Researcher: The target is a bacterial UPF0033 domain-containing protein: MKFVENVKADVTTDIVYMMCPMHLLKLEEKIKELDDGQILEIMTDYDGALEDIPGWCEKTGNEFLGMSETEDFYKFYIRKKVKQK

The starting design is an antibody Fv, numbered sequentially along each chain: VH: QVQLVQSGAEVKKPGASVKVSCKASGYTFTNRAIHWVRQAPGQGLEWVGWILTFNGRTFYAQKFRGRVTMTRDTSISTAYMELSRLRSDDTAVYYCARPPSGKGTRGFDYWGRGTLVTVSS VL: QAVLTQPPSVSGAPGQRVTISCTGSSSNLGGGNDGHWYQQLPGTAPKLLIYGNNKRLSGVPDRFSGSKSGTSASLAITGLQAEDEADYYCQSVESDGEVTVFGGGTQLTVL

The predicted pose of the binder on its target:
């Protein structure tokens, strides 16, 4: 797991109380609102996201920048990448 | 040290609205959701909904959609639940509660003492 | 009416072991969602005892324990004491995670 601090996101959202598969469906919906190269911060309480979000980034070609955590939540940072061709 | 302090008991007539407050202390208010749970006299616990205090996003039990509104004021660490078009079967103690520490946990580790709302004609 | 089914009442003598069942379905406990347990003394708010199926909240005596198997959760109380006489509720979430569901409650009597 890649840990980061003080990442400035262009868009912030949450998937708190969303579990498989709703957490990834919401992530997919939200990332479509970003332009190429913009950074999404997504907050969740779901431990499954520790595996699922990096895996989703790998499968979709979006860049997983890393995560940070508070006592109660995880924050994931994703750079939108629009695939060429 | 964590406390959820609720507003006092209310007596309402059918058709009125009630707004119950829940003031949090002893933790960072925006780090936790607030859930509302009610209990009619002699009955079990019934979940009403939740509000995420950091952004105000809400989710209501289907039974209450269209009649309940949950809000919060982060400047005074206070959550609110408003129930409209009251009827006699809305008579209950209304609790606010928060989930325990830790990611992925959905239990409620602290509860307010409850606010009795009596709806009588 | 309650989504999770609990026996309406159970009883035991001081020092005995009792269990309280909580039966759900594939959409909640059987869908991999955790069970949580609350004690409610008369005239008071519920108190969390067990979360995450089997984890005791800080300050809860170790004579309280929880488990989950399939669509059912269970609360066990050993070394039963008079002060344990209360109502007990199980709680989980529906499979989408946004909906909270409670059991109907179990009245424990200590004889």
């Amino acid at each position: 797991m890649k840990f980061v601090e003080n990442v400035k996101a262009d868009v912030t959202t949450d998937i708190v109380y969303m579990m498989c598969p709703m957490h990834l469906l919401k992530l997919e919906e939200k990332i479509k609102e970003l332009d190429d190269g913009q950074i999404l911060e997504i907050m969740t309480d779901y431990d499954g996201a520790l595996e699922d979000i990096p895996g989703w980034c790998e499968k979709t070609g979006n860049e997983f920048l890393g995560m940070s955590e508070t006592e109660d939540f995880y924050k994931f940072y994703i750079r939108k990448k629009v695939k060429q061709k | 040290q964590v406390q959820l302090v609720q507003s006092g008991a209310e007596v309402k007539k059918p058709g009125a609205s009630v707004k119950v407050s829940c003031k949090a202390s002893g933790y960072t208010f925006t780090n936790r959701a607030i859930h509302w749970v009610r209990q009619a006299p002699g009955q079990g616990l019934e979940w009403v909904g939740w509000i995420l205090t950091f952004n105000g996003r809400t989710f209501y039990a289907q039974k209450f959609r269209g009649r309940v509104t949950m809000t919060r004021d982060t400047s005074i660490s206070t959550a609110y639940m408003e129930l409209s078009r009251l009827r006699s079967d809305d008579t209950a103690v209304y609790y606010c509660a928060r989930p325990p520490s830790g990611k992925g946990t959905r239990g409620f580790d602290y509860w307010g003492r409850g606010t009795l709302v009596t709806v009588s004609s | 009416q309650a989504v999770l089914t609990q026996p309406p009442s159970v009883s035991g003598a001081p020092g005995q072991r009792v269990t309280i069942s909580c039966t759900g379905s594939s959409s909640n406990l059987g869908g991999g969602n955790d069970g949580h347990w609350y004690q409610q003394l008369p005239g008071t708010a519920p108190k969390l005892l067990i979360y995450g199926n089997n984890k005791r909240l800080s300050g809860v005596p170790d004579r309280f324990s929880g488990s989950k198997s399939g669509t059912s959760a269970s609360l066990a109380i050993t070394g039963l004491q008079a002060e344990d006489e209360a109502d007990y509720y199980c709680q989980s979430v529906e499979s989408d995670g946004e909906v909270t569901v409670f059991g109907g409650g179990t009245q424990l009597t200590v004889l």

How does it sit?

Modeller: Every structure and binding effect here is computed rather than measured. Target Y17 lies among heavy A33, H35, W50, L52 and R106 and light E98. In CDR-H2, heavy F54 covers target D14, V16, M43 and F73, while heavy N55 and R57 make polar contacts with that same aspartate. Heavy R32, K103 and R106 form salt bridges with target D72, E69 and D45, respectively.

Researcher: Is heavy N31K with heavy F54D deleterious to binding?

Modeller: Yes, it is predicted to be deleterious. Heavy N31 rests against target D72, and heavy F54 against a largely nonpolar patch. The variant cannot be placed reliably, but aspartate would plausibly leave that patch uncovered and repel target D14. The starting design remains the template, the best so far, on which the next step builds.

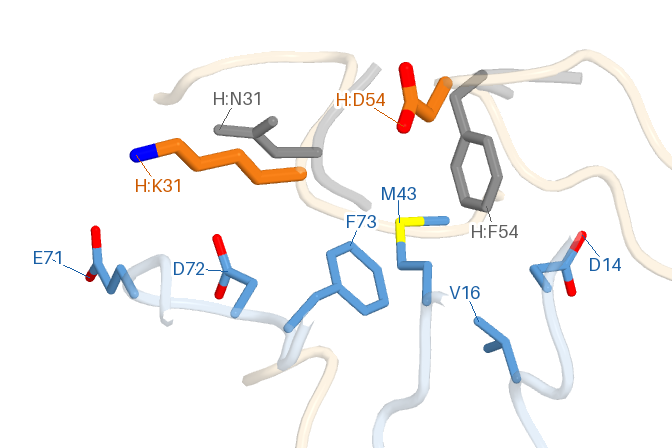
Heavy N31K and F54D near target D14, V16, M43, D72 and F73, with old side chains gray, new ones orange and target residues blue. In every panel, a dashed line is a polar contact in that particular model; some don't hold up in repeat predictions, and the text doesn't count them.

Researcher: Characterise the effect of heavy K103F with heavy G104I.

Modeller: Unfavourable: predicted binding suffers. In CDR-H3, heavy K103 pairs with target E69 and hydrogen-bonds to the backbone of target T70 and E71, while heavy G104 bonds backbone to backbone with target D45. The new arrangement is uncertain, though phenylalanine cannot supply lysine's polar contacts and isoleucine may crowd the loop.

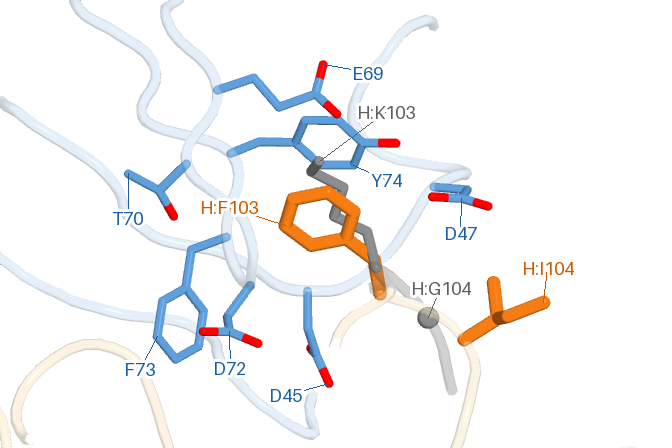
Heavy K103F and G104I near target D45, E69, T70 and Y74.

Researcher: Is heavy R32K with heavy G102P predicted to strengthen or weaken binding?

Modeller: Predicted to strengthen it. Lysine preserves the CDR-H1 salt bridge to target D72. Proline lies against target D72 and F73, where glycine offers little contact, and heavy S101 gains a hydrogen bond to target D72. This step alone cannot divide the credit. Both substitutions enter the template.

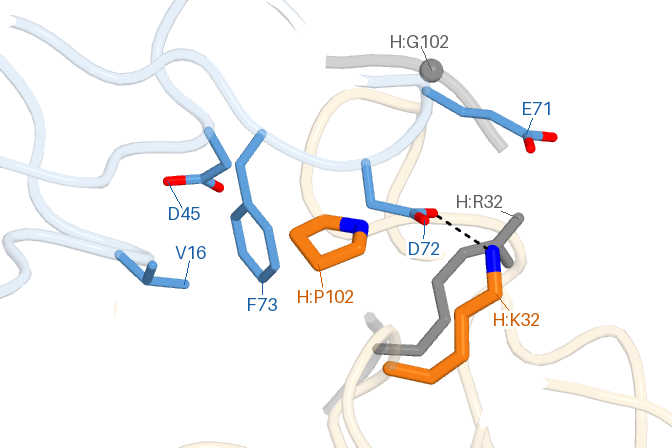
Heavy R32K and G102P near target E71, D72 and F73.

Researcher: Is heavy N31M with light G97D deleterious?

Modeller: Yes, severely so in the prediction. Heavy N31 only grazes target D72 and F73, as light G97 does target Y17 and M19. With no trustworthy structure for the variant, these faint contacts leave the loss unexplained.

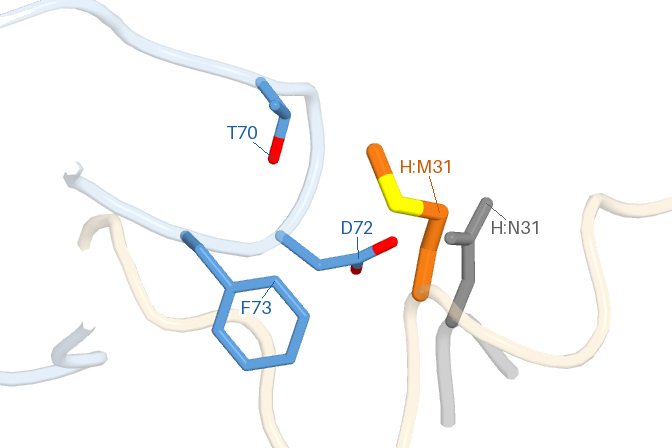
Heavy N31M near target T70, D72 and F73.

Researcher: Characterise the effect of returning to glycine with heavy P102G.

Modeller: Favourable: predicted binding improves. The proline packing and the heavy S101 hydrogen bond disappear, but the glycine backbone now hydrogen-bonds to target D72, perhaps because the loop is freer to adjust. This becomes the template. It differs from the start only by heavy R32K, so the lysine earns the credit for the gain so far.

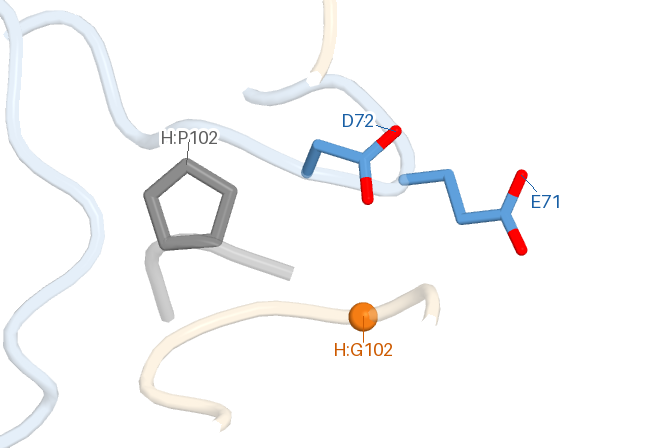
Heavy P102G near target E71 and D72, with the old binder laid onto the new pose.

Researcher: Does heavy N55Y with heavy G102K strengthen or weaken binding?

Modeller: It is predicted to weaken it greatly. Tyrosine trades the hydrogen bond to target D14 for packing along target T12, T13, D14 and M43, while heavy F54 loses its hold on target D14, V16 and M43. Lysine only brushes target D72, without glycine's backbone bond. Either change could contribute.

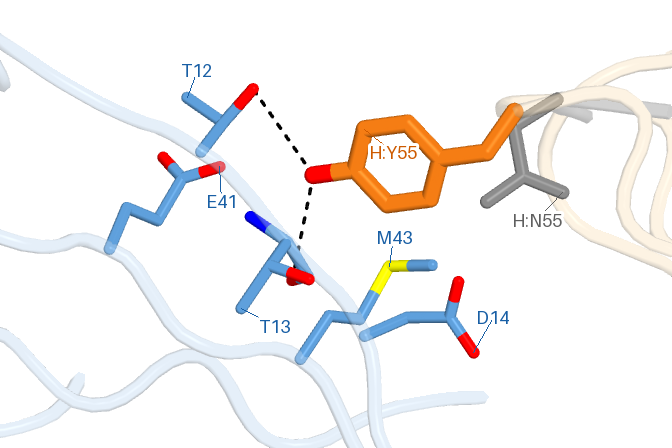
Heavy N55Y near target T12, T13, D14 and M43.

Researcher: Is heavy N31L with heavy S101Y deleterious?

Modeller: Yes, predicted binding falls sharply. In this template heavy N31 hydrogen-bonds to target D72, which leucine's side chain cannot do. At heavy 101, tyrosine skims target E71 and D72 just as serine does. The pair seems to add bulk beside an acidic loop while giving up a polar contact.

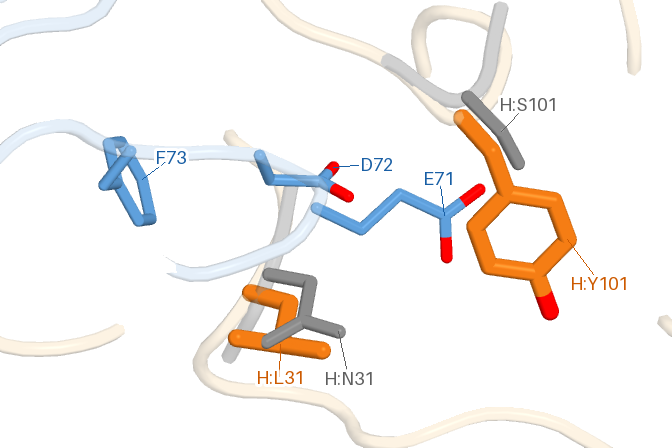
Heavy N31L and S101Y near target E71, D72 and F73.

Researcher: Characterise the effect of heavy K32Y.

Modeller: Very unfavourable: modelled binding suffers badly. Lysine both touches target D72 and pairs with its charge. Where tyrosine would sit is unclear, but a neutral ring cannot keep that salt bridge, the likely source of the loss.

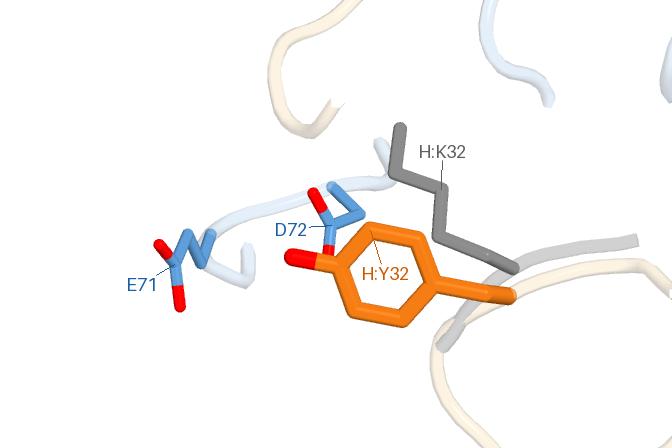
Heavy K32Y near target E71 and D72.

Researcher: Is light D96W with light E98H expected to strengthen or weaken binding?

Modeller: Expected to weaken it. In CDR-L3, tryptophan turns a marginal contact into packing against target M22 and a backbone hydrogen bond with target M19. Histidine keeps the backbone bond to target Y17 but loses glutamate's packing against target Y17 and M18. The added contacts apparently do not compensate.

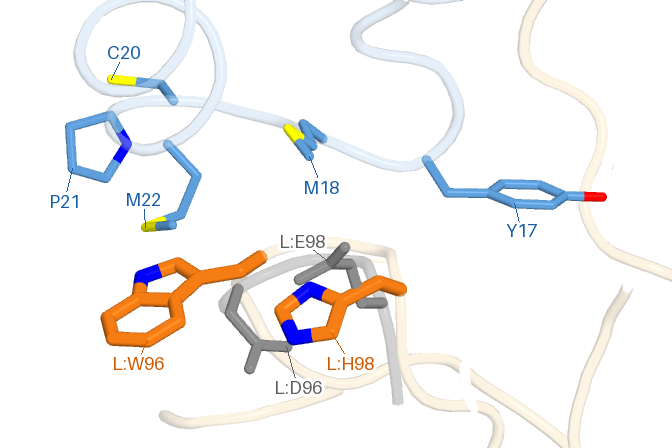
Light D96W and E98H near target Y17, M18 and M22.

Researcher: Is light E98V deleterious on its own?

Modeller: Yes, it is computed to be. Valine still meets target Y17 but loses the backbone bond to it, along with the contact with target M18. Both replacements at light 98 give up that methionine, suggesting that glutamate's flexible reach suits the site.

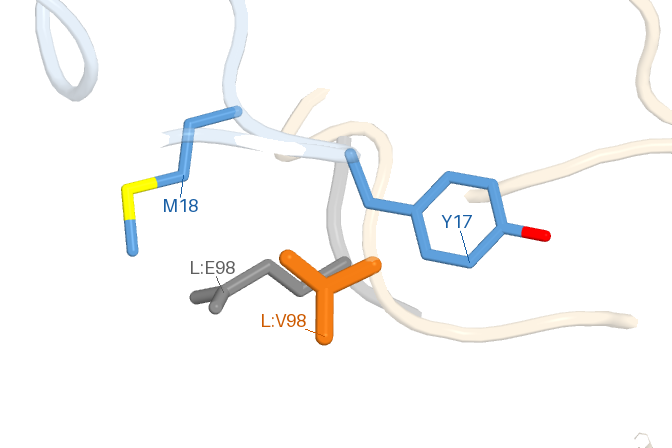
Light E98V near target Y17 and M18.

Researcher: Characterise the effect of heavy T105Q.

Modeller: Favourable: predicted binding improves. Threonine has no lasting contact with the target, and glutamine only just reaches target Y17 and D45, so direct contacts hardly explain the gain. Removing a beta-branched residue might help CDR-H3 settle. Heavy T105Q joins heavy R32K in the template.

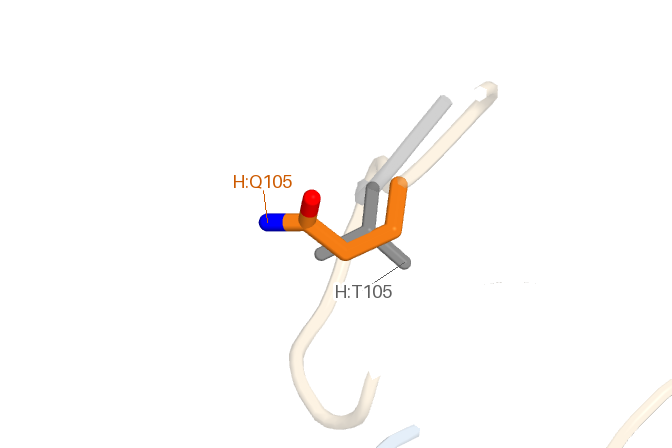
Heavy T105Q, with no target residue close enough to be drawn.

Researcher: Does heavy F54R with light S95N strengthen or weaken binding?

Modeller: It is predicted to weaken it greatly. Arginine keeps contact with target M43 and F73 but leaves target V16. It forms a salt bridge to target D14 while heavy R57 loses its own, so the bridge merely changes hands. Light 95 stays at the fringe of target M19. The heavy substitution looks the likelier cause, though it is not isolated.

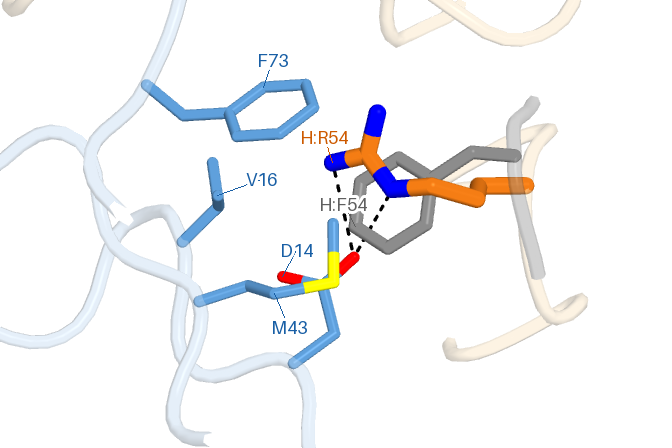
Heavy F54R near target D14, V16, M43 and F73.

Researcher: Is heavy L52I with heavy S101F deleterious?

Modeller: Yes, the predicted loss is large. Isoleucine keeps leucine's contact with target V16 and adds target Y17, while light E98 loses its packing there. Phenylalanine, like serine, scarcely meets target E71 and D72. These shifts explain little, although a nonpolar ring may be poorly suited beside those acids.

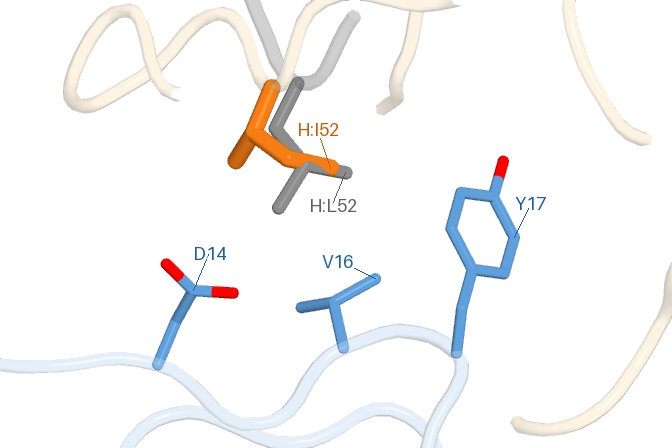
Heavy L52I near target D14, V16 and Y17.

Researcher: Characterise the effect of heavy N31K with heavy K103F.

Modeller: Very unfavourable: predicted binding drops steeply. Heavy N31 is peripheral in this template, but heavy K103 lies along target D45, E69 and E71 through Y74, with a salt bridge to target E69 and a hydrogen bond to the target T70 backbone. No dependable pose emerges, so blaming the lost lysine is an inference.

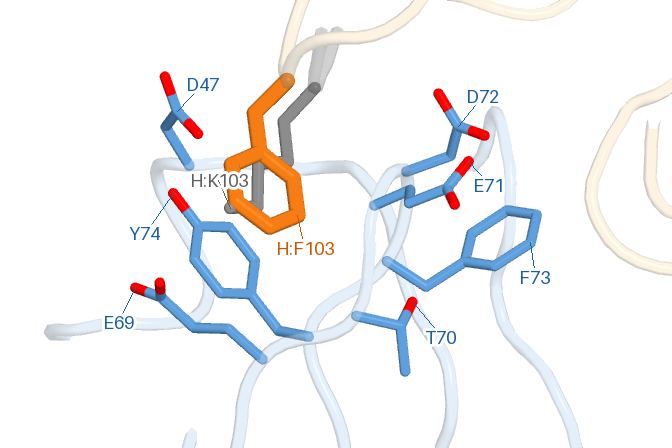
Heavy K103F near target E69, T70, E71, D72, F73 and Y74.

Researcher: Is heavy P100I predicted to strengthen or weaken binding?

Modeller: Neither; predicted binding stays about the same. Neither residue makes a stable target contact. Heavy S101 gains packing and a hydrogen bond with target E71, while heavy R106 loses its salt bridge to target D45, and these may cancel. The template keeps proline.

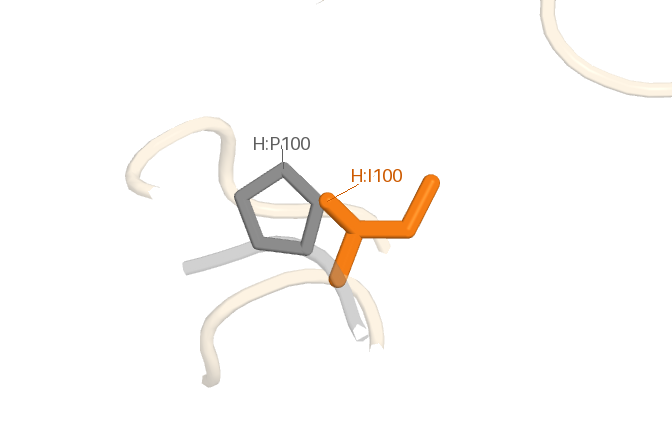
Heavy P100I, with no target residue near enough to be shown.

Researcher: Is heavy K32E deleterious?

Modeller: Yes, strongly so in the prediction. The salt bridge to target D72 gives way to two neighbouring negative charges, and heavy R106 also stops packing against target Y17. Together with the tyrosine result, this suggests that heavy 32 needs a positive charge.

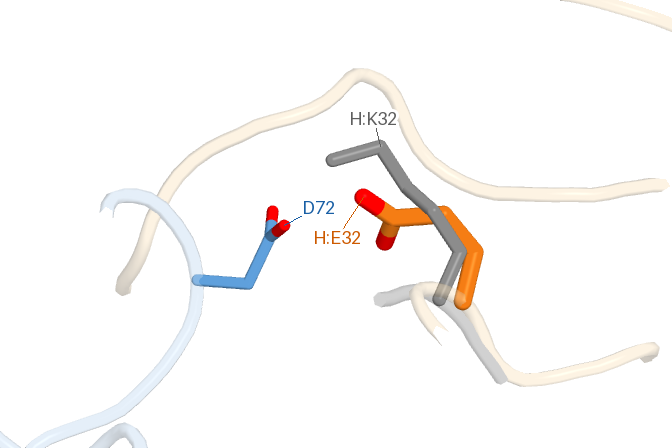
Heavy K32E near target D72.

Researcher: Characterise the effect of heavy N55Y alone.

Modeller: Unfavourable: computed binding suffers. Tyrosine lies against target D14 and M43 and hydrogen-bonds to target E41, but asparagine's bond to target D14 is gone. Heavy F54 also loses contact with target D14, V16 and F73. Both variants carrying this tyrosine disturb the neighbouring phenylalanine, suggesting that the rings compete for space.

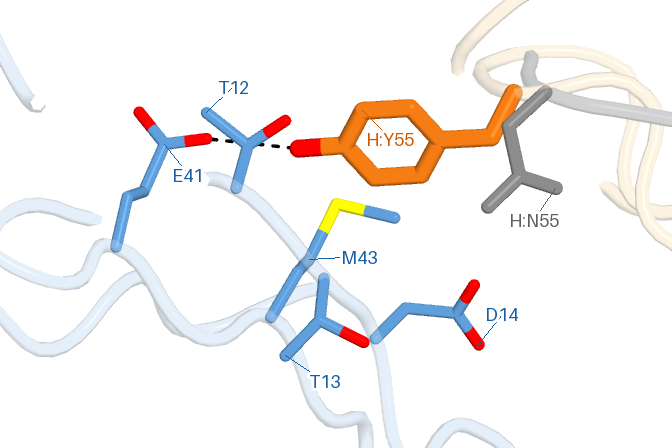
Heavy N55Y near target D14, E41 and M43.

Researcher: Does heavy R106G with light S95P strengthen or weaken binding?

Modeller: It is predicted to weaken it greatly. Glycine removes the side chain that rests on target Y17 and pairs with target D45. Light S95 hardly reaches target M19, but proline could reshape CDR-L3. The variant's placement is unresolved, and the two effects cannot be separated.

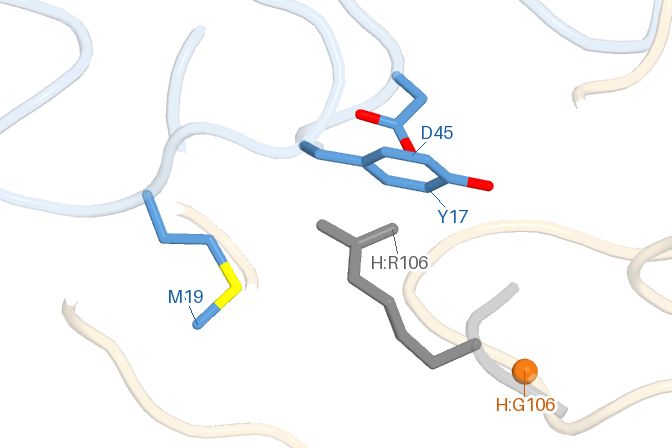
Heavy R106G near target Y17, M19 and D45, with the variant laid onto the earlier design's pose.

Researcher: Which design ranks best overall?

Modeller: The template carrying heavy R32K and T105Q. Its predicted binding is far better than the start's, with moderate confidence in the modelled interface. Its sequence is: VH: QVQLVQSGAEVKKPGASVKVSCKASGYTFTNKAIHWVRQAPGQGLEWVGWILTFNGRTFYAQKFRGRVTMTRDTSISTAYMELSRLRSDDTAVYYCARPPSGKGQRGFDYWGRGTLVTVSS VL: QAVLTQPPSVSGAPGQRVTISCTGSSSNLGGGNDGHWYQQLPGTAPKLLIYGNNKRLSGVPDRFSGSKSGTSASLAITGLQAEDEADYYCQSVESDGEVTVFGGGTQLTVL

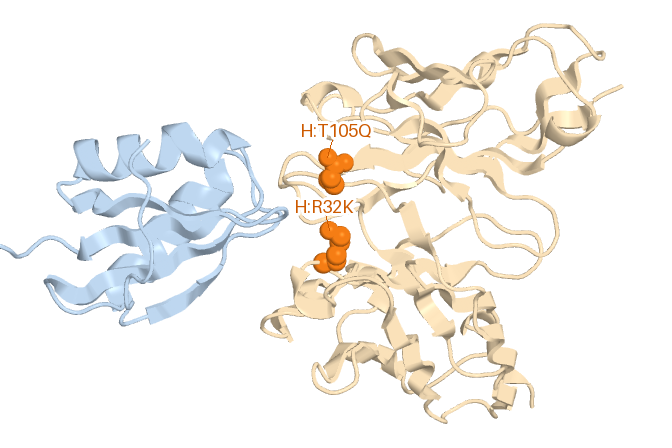
The whole final complex, with the target pale blue, the binder pale orange and side chains that differ from the start as orange spheres.

Researcher: What does this target want from a binder?

Modeller: The predictions favour positive side chains facing its acids: heavy K32 at target D72, heavy K103 at target E69, heavy R106 at target D45 and heavy R57 at target D14. The evidence is cleanest at heavy 32, where lysine outranks arginine and far outranks tyrosine or glutamate. Heavy 103 and 106 change only in paired substitutions, and the case for heavy 57 rests on contacts.

They also favour an aromatic heavy F54 over target V16, M43 and F73, with a small hydrogen-bonding heavy N55 beside it. Target Y17 stays enclosed by heavy A33, H35, W50 and R106 and light E98. In CDR-H3, glycine is preferred to proline at heavy 102, and glutamine to threonine at heavy 105.

The predictions argue against removing those positive charges, crowding heavy F54 with another ring, or putting valine at light 98. Less certainly, since the substitutions come in pairs, they disfavour charge at heavy 54, aromatics at heavy 101 and larger residues at heavy 31. Extra contacts tend not to help when they displace existing ones.